A lysine on one helix of the target, a Death-on-curing family protein from Cyanobacteriota, stood out at the site studied here: the starting antibody Fv met it with both a salt bridge and a tryptophan ring.

Target sequence: MSIHWLSMRLVIAIHQEQISEHGGADGLRDKGLLESALIRPQNQYYYHKITNISSLASTYTFSIVKNHPFIDGNKRTGFISGVTFLMLNGSHFTASEVEVVHIIQTLASGRITEEELQQWFVKKSKQMNN

Starting Fv: VH: QVQLVQSGAEVKKPGSSVKVSCKASGYTFSGSTIHWVRQAPGQGLEWMGEIWIRFGMKDYNQRFKGRVTITADESTSTAYMELSSLRSEDTAVYYCARVVYVYDKYTAIWGQGTLVTVSS VL: DIVMTQTPLSLSVTPGQPASISCRSSQSLLRGRDKYGLHWYLQKPGQSPQLLIYEASNRASGVPDRFSGSGSGTDFTLKISRVEAEDVGVYYCMQDYYDTATFGQGTKLEIK

Structure prediction before any mutation:
């Protein structure tokens, strides 16, 4: 069964929506950093044999937040990109909004490791019915 | 190598509280989930709750109806489980377990257990 | 809450013979596409539980290959291809599908 990977166009659209909804400066700071962030989940799947969809989703969030490819909205875009990947692949994310804000702010400040974020995504992902 | 060492056995009266400690060594404490599981004499395992150390987030078994409080102290690498309003049915061995799930690999390490006896 | 039901509750096996333990959950334990929040533990007499199988089918480190897990959805099986004296104890399945966890009742394995 194939995995539905996020496209560059989709992630840019997510970013534009986040800026429109929540404010901040629009713009892509570094296209190469975005490309690098978006290929990492595929590299984990194909080269490191990581098959857990929630783990791969966390890699989208982590890499976008850490690579900081946009002028603003990297936190929100990174999180929504991870959740969108879950949904495209049959799962949904169930953490409360308060929990999400706390975790993503902590990630952005460098106080959450990639492994810790991965565990959180795995714990808070649930199979969609149907 | 990760070790979990629990506090010693306790004898308590009905209506009181007990607080069991679980000290971790060998790995980063904050990067894990600590679970509490009890086992009454001759009975099976019963999950009580968990704490995500880094995040301070907690989940509890609703069967205990708020009688369980789970906390942790990162500076001492110690997790705690407090059970209040003790009843004779709470006599059990209480275990802590460290659970880590890292990229398709799940590991779980258990403490040695703490016997709590509730009697008048 | 997710209820976990084990069968049988007791199993008496001649050394060298296979054993099979079943675990059923009250709802699907599937996370995403192919990962299950279902794990197997062994508690040997006088010891703390130890992890045998995680995510339905993966052996934990140091677990002999005579132990195997299988199943999907709501139905899971632990198999021991050739029971040895050291396998005596109580086997538990456990789900951690979401924010809570539940153990099965346990299956006591004894040697005939």
């Amino acid at each position: 069964m194939s995995i539905h990977w996020l496209s560059m166009r989709l992630v840019i659209a997510i970013h534009q929506e986040q800026i429109s909804e929540h404010g901040g400066a629009d713009g892509l700071r570094d296209k190469g950093l975005l490309e690098s962030a978006l290929i990492r989940p595929q590299n984990q799947y194909y080269y490191h044999k990581i098959t857990n969809i929630s783990s791969l989703a966390s890699t989208y969030t982590f890499s976008i937040v850490k690579n900081h490819p946009f002028i603003d909205g990297n936190k929100r875009t990174g999180f929504i990109s991870g959740v969108t990947f879950l949904m495209l692949n049959g799962s949904h994310f169930t953490a409360s909004e308060v929990e999400v804000v706390h975790i993503i702010q902590t990630l952005a400040s460098g106080r959450i490791t990639e492994e810790e974020l991965q565990q959180w995504f795995v714990k808070k992902s649930k199979q969609m019915n149907n | 190598q990760v070790q979990l060492v629990q506090s010693g056995a306790e004898v308590k009266k009905p209506g009181s509280s007990v607080k069991v400690s679980c000290k971790a060594s060998g790995y980063t404490f904050s990067g894990s989930t600590i679970h509490w599981v009890r086992q009454a004499p001759g009975q099976g395992l019963e999950w009580m709750g968990e704490i995500w150390i880094r995040f301070g987030m907690k989940d509890y078994n609703q069967r205990f109806k708020g009688r369980v409080t789970i906390t942790a102290d990162e500076s001492t690498s110690t997790a705690y489980m407090e059970l209040s309003s003790l009843r004779s049915e709470d006599t059990a061995v209480y275990y802590c377990a460290r659970v880590v799930y890292v990229y398709d690999k799940y590991t779980a390490i258990w403490g040695q257990g703490t016997l709590v006896t509730v009697s008048s | 809450d997710i209820v976990m039901t084990q069968t049988p509750l007791s199993l008496s096996v001649t050394p060298g013979q296979p054993a099979s333990i079943s675990c059923r959950s009250s709802q699907s334990l599937l996370r995403g596409r192919d990962k299950y929040g279902l794990h197997w533990y062994l508690q040997k007499p006088g010891q703390s539980p130890q992890l045998l199988i995680y995510e339905a089918s993966n052996r934990a480190s140091g677990v002999p290959d005579r132990f195997s897990g299988s199943g999907s959805g709501t139905d899971f099986t632990l198999k021991i291809s050739r029971v040895e004296a050291e396998d005596v104890g109580v086997y538990y399945c456990m789900q951690d599908y979401y924010d809570t966890a539940t153990f099965g009742q346990g299956t006591k394995l004894e040697i005939k």

Antibody residues are labelled heavy or light and numbered sequentially along each chain; unlabelled residues belong to the target. The lysine, K123, paired with heavy E50 and lay against heavy W52. Structures and outcomes all came from computational prediction, with nothing measured in a laboratory. Each mutant was compared with the reference, the best design up to that point.

## Heavy Y101D

Heavy Y101D, in CDR-H3, was predicted to bind worse. The tyrosine had hydrogen-bonded to N52 and rested against V122, while its backbone bonded to Q118 and Q119. Aspartate could not be placed reliably, but probably lacked the ring's reach.

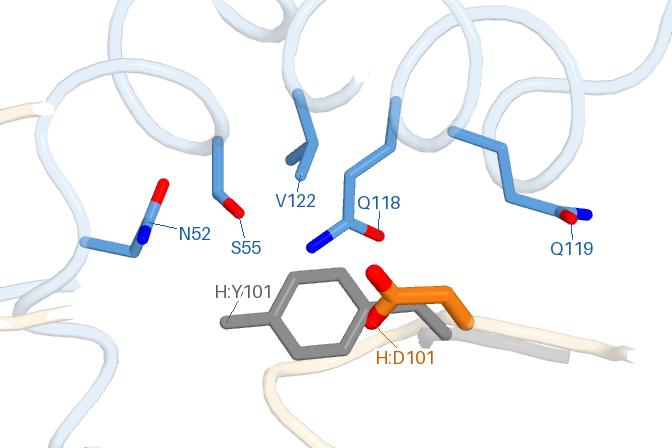
Heavy Y101D, with the old side chain in gray, the new in orange, and target residues including N52, Q119 and V122 in blue. Dashes in these pictures mark polar contacts in a single prediction; the discussion ignores those that don't recur across predictions.

## Light K35L

Light K35L, in CDR-L1, left predicted binding about the same and was not kept. Leucine still touched N52 but could not make lysine's hydrogen bond to T51. New bonds from light R31 to S91 and V122 may have offset this and the loss of heavy Y103 contacts with S55, E114 and Q118.

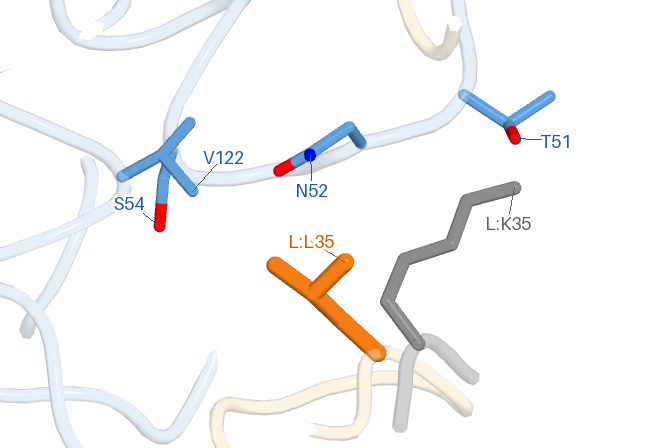
Light K35L with T51, N52, S54 and V122.

## Light Y98R

Predicted binding worsened with light Y98R in CDR-L3. The tyrosine had only grazed K123, and the arginine's position was uncertain. A positive charge may be unwelcome near K123 and K126, though the contacts did not establish this.

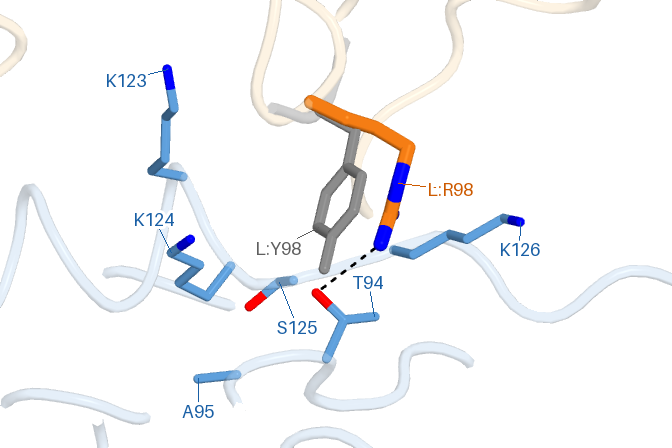
Light Y98R with K123, K124 and K126.

## Heavy V100T

The CDR-H3 mutant heavy V100T was expected to bind worse. Valine had made only marginal contact with Q119, and the similarly sized but polar threonine had no reliable placement. Target contacts left the decline unexplained.

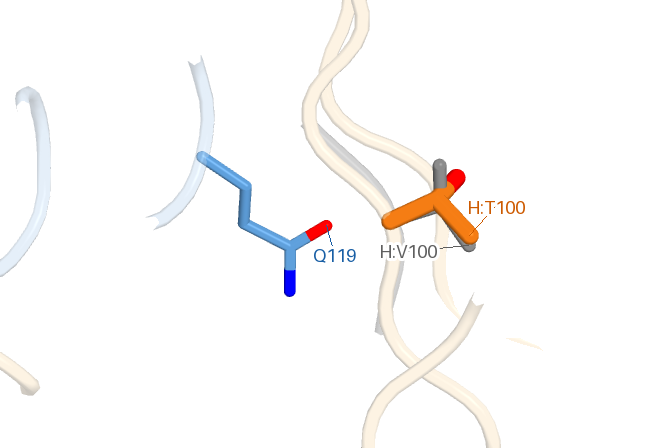
Heavy V100T with Q119.

## Light A101Y

Light A101Y, in CDR-L3, was predicted to bind better and became the reference. Alanine had made no consistent target contact, whereas tyrosine reached far enough to hydrogen-bond to K123, the likely source of the gain. Elsewhere, heavy Y103 traded S55 and E114 for E115, and heavy Y101 lost its backbone bond to Q118.

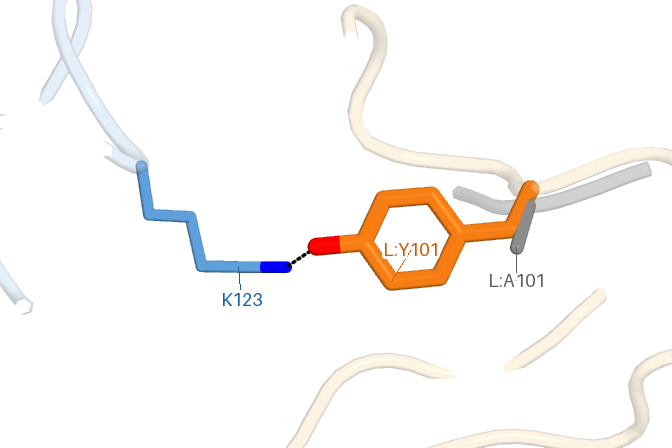
Light A101Y with K123.

## Light L30D

Better binding was predicted for light L30D in CDR-L1, and the change was carried forward. Leucine had lain against Q127, which aspartate only brushed, and light R31 lost its packing against V122. These losses did not explain the gain, although an acid may suit the target's lysine-rich C-terminal stretch.

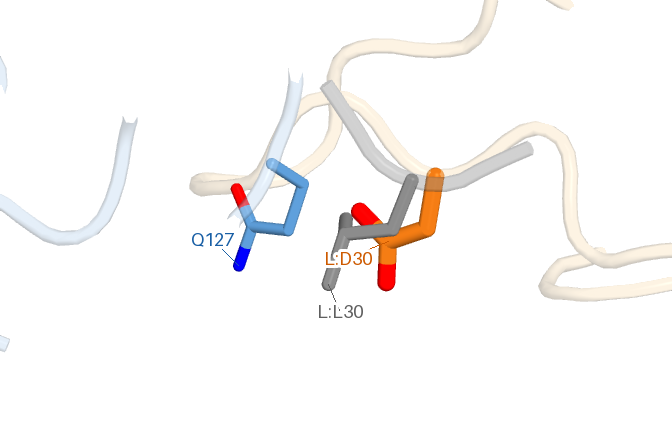
Light L30D with Q127.

## Heavy V102Y

Heavy V102Y, in CDR-H3, made no appreciable difference to predicted binding, so the reference stood. Valine had contacted E115 and Q119; the larger tyrosine covered E114, E115 and Q118. Heavy Y103 shifted from E115 to Q44, and heavy G31 lost its backbone bond to Q119, suggesting an even exchange.

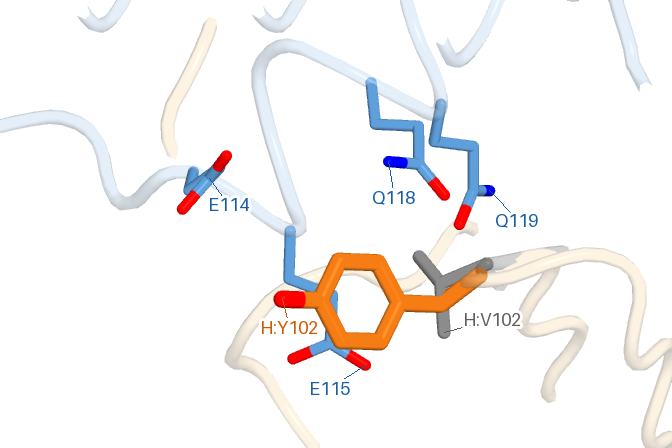
Heavy V102Y with E114, E115, Q118 and Q119.

## Heavy D104F

With heavy D104F in CDR-H3, the Fv was predicted to bind far worse. Aspartate had sat against I50 and hydrogen-bonded to the T51 side chain and the backbone of T51 and N52. Phenylalanine, which had no dependable placement, cannot make those bonds, so the change probably removed an anchor on this target loop.

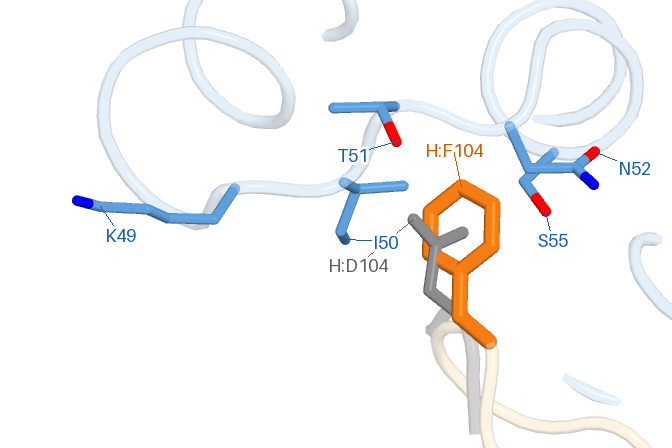
Heavy D104F with I50, T51 and N52.

## Heavy S30Y

Predicted binding was essentially unchanged by heavy S30Y in CDR-H1, and serine was retained. Both residues merely skimmed E116, so the ring added no substantial packing. Neighbouring heavy G31 lost its backbone bond to Q119 without evident cost.

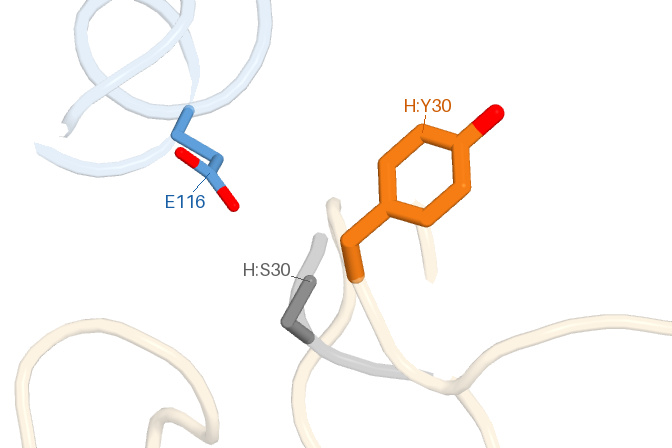
Heavy S30Y with E116.

## Heavy F55L

The CDR-H2 mutant heavy F55L was predicted to bind better and replaced the reference. Leucine preserved phenylalanine's contacts with I103 and I112, adding packing against W120 and a bond from its backbone to H102. Heavy M57 also reached W120. The smaller, branched side chain may have let the loop settle more closely onto this hydrophobic patch.

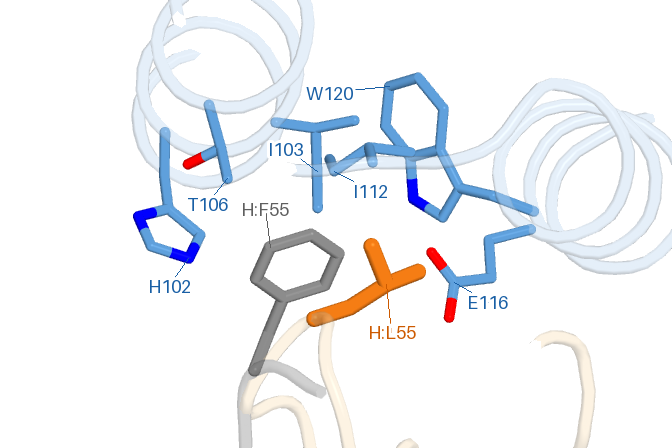
Heavy F55L with H102, I103, I112 and W120.

## Light R33G

Light R33G, in CDR-L1, was predicted to bind about as well as the reference and was not adopted. Arginine had contacted M1 and I53 and hydrogen-bonded to N89 and the S2 backbone, whereas glycine only grazed T51. The arginine's extensive contacts apparently brought little net benefit.

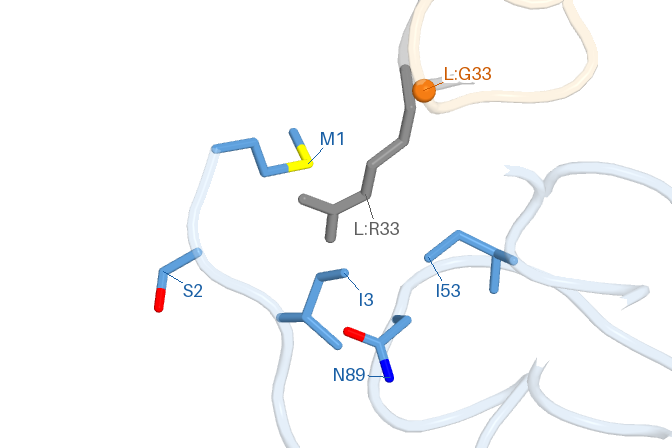
Light R33G with M1, S2, I53 and N89.

## Heavy L55Y

Far worse binding was predicted for heavy L55Y in CDR-H2. Tyrosine kept the contacts with H102, I103 and I112 but met E116 in place of W120, and heavy G31 lost its backbone bond to Q119. An aromatic ring seemed to fit less well than leucine, and a hydroxyl beside the nonpolar patch may have added a penalty.

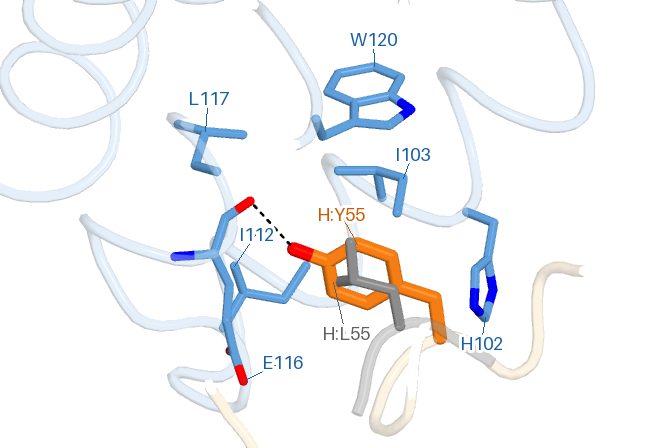
Heavy L55Y with I103, I112, E116 and W120.

## Light K35L in a later background

Applied to the updated reference, light K35L was predicted to bind worse. Leucine again kept N52, but gave up both packing and a hydrogen bond with T51. Light R31 gained a bond to the V122 backbone, this time without gaining one to S91. Given the earlier neutral result, the lysine's value appeared to depend on its surroundings.

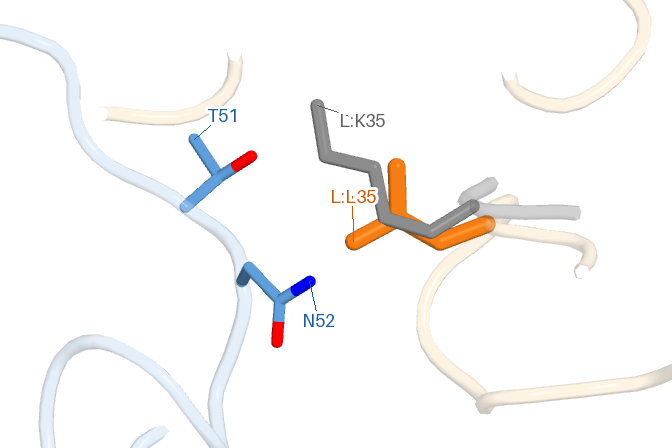
Light K35L with T51 and N52.

## Heavy Y101T

Heavy Y101T made predicted binding far worse. Tyrosine's hydrogen bond to N52, backbone bond to Q119 and packing against V122 gave way to glancing contacts with Q118 and Q119. Like aspartate, threonine was probably too short to bridge the target's loop and helix.

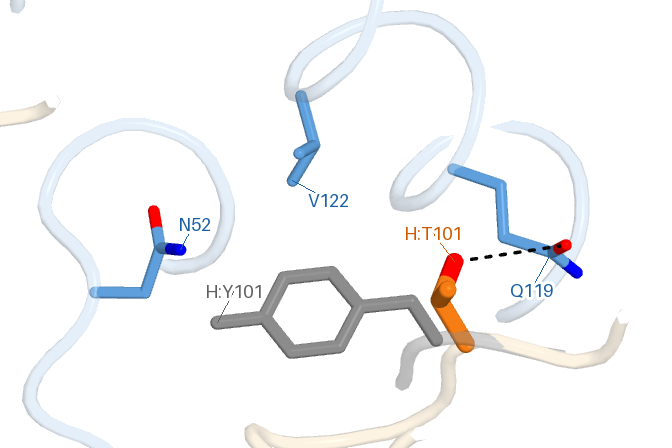
Heavy Y101T with N52, Q119 and V122.

## Light D30E

The light D30E mutant was computed to bind worse. In the current reference, the aspartate's backbone hydrogen-bonded to N130; glutamate lacked this bond and scarcely reached Q127. Charge alone therefore seemed insufficient, and aspartate's shorter length may have suited the local shape of CDR-L1.

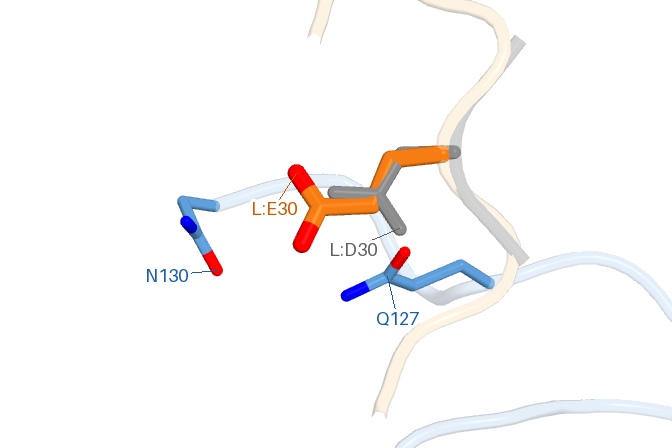
Light D30E with Q127 and N130.

## Heavy Y103L

For heavy Y103L in CDR-H3, the prediction was worse binding. Leucine stayed against I50 but lost tyrosine's contact with E115 and its backbone bond to Q118. The longer aromatic side chain probably helped span these parts of the site.

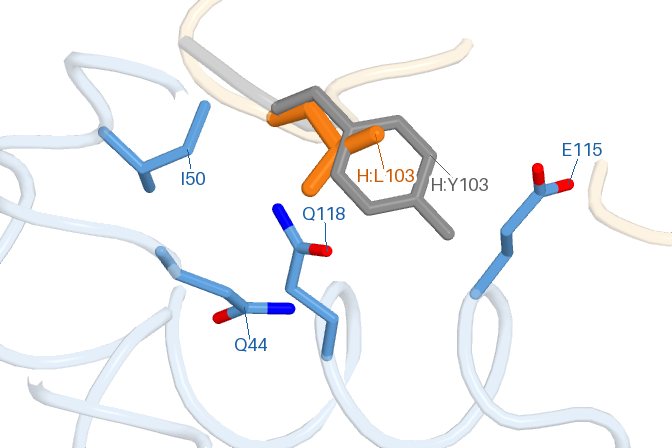
Heavy Y103L with I50, E115 and Q118.

## Light R31L

Light R31L, in CDR-L1, was predicted to bind worse. Arginine had brushed N52, S91, V122 and Q127, while leucine brushed only Q127. A long polar side chain may suit this largely polar surface, but such faint contacts offered no firm explanation.

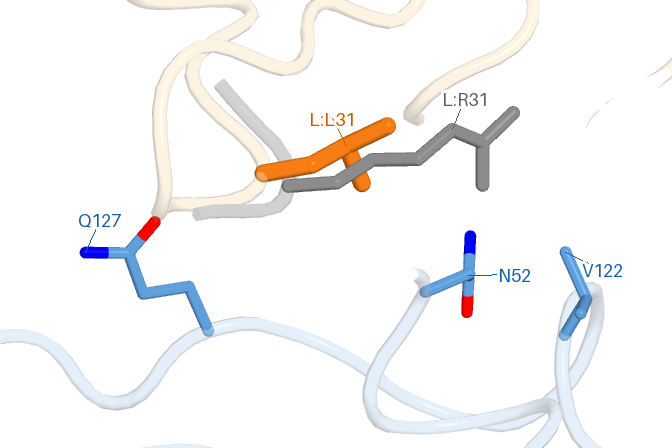
Light R31L with N52, V122 and Q127.

## Final design and target preferences

The best design combined light A101Y, light L30D and heavy F55L. It was predicted to bind far better than the start, and its interface was modelled with moderate confidence.

Final Fv: VH: QVQLVQSGAEVKKPGSSVKVSCKASGYTFSGSTIHWVRQAPGQGLEWMGEIWIRLGMKDYNQRFKGRVTITADESTSTAYMELSSLRSEDTAVYYCARVVYVYDKYTAIWGQGTLVTVSS VL: DIVMTQTPLSLSVTPGQPASISCRSSQSLDRGRDKYGLHWYLQKPGQSPQLLIYEASNRASGVPDRFSGSGSGTDFTLKISRVEAEDVGVYYCMQDYYDTYTFGQGTKLEIK

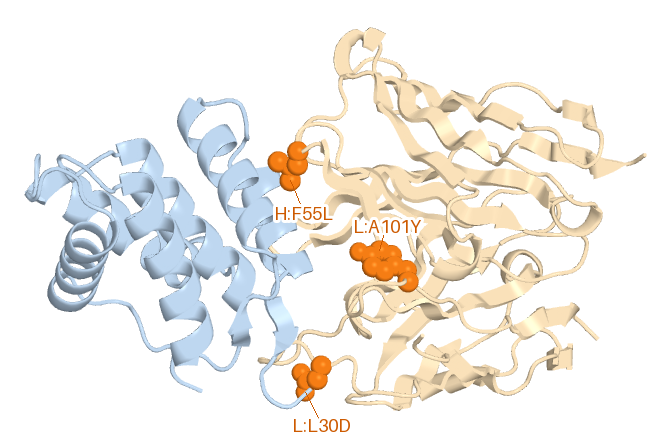
The final complex, with the target in pale blue, the binder in pale orange and side chains that differ from the start as orange spheres.

The predictions favored a CDR-H3 that joined the target's I50–N52 loop to the helix bearing Q119 and V122, using a hydrogen-bonding aspartate at heavy 104 and tyrosines at heavy 101 and 103. Over I103, I112 and W120, they preferred compact, nonpolar leucine at heavy 55 to either aromatic residue tried. At K123, they favored a hydrogen-bonding tyrosine at light 101. Heavy E50 and heavy W52 also engaged that lysine, and heavy R54 formed a salt bridge with E116, but these positions were not varied.

In CDR-L1, the predictions favored aspartate at light 30, arginine at light 31 and, in the final background, lysine at light 35. They disfavored short side chains at heavy 101, a hydrophobic ring at heavy 104 and tyrosine at heavy 55, as well as threonine at heavy 100 and arginine at light 98. Extra bulk at heavy 30 or 102, or removal of the light 33 side chain, made little predicted difference.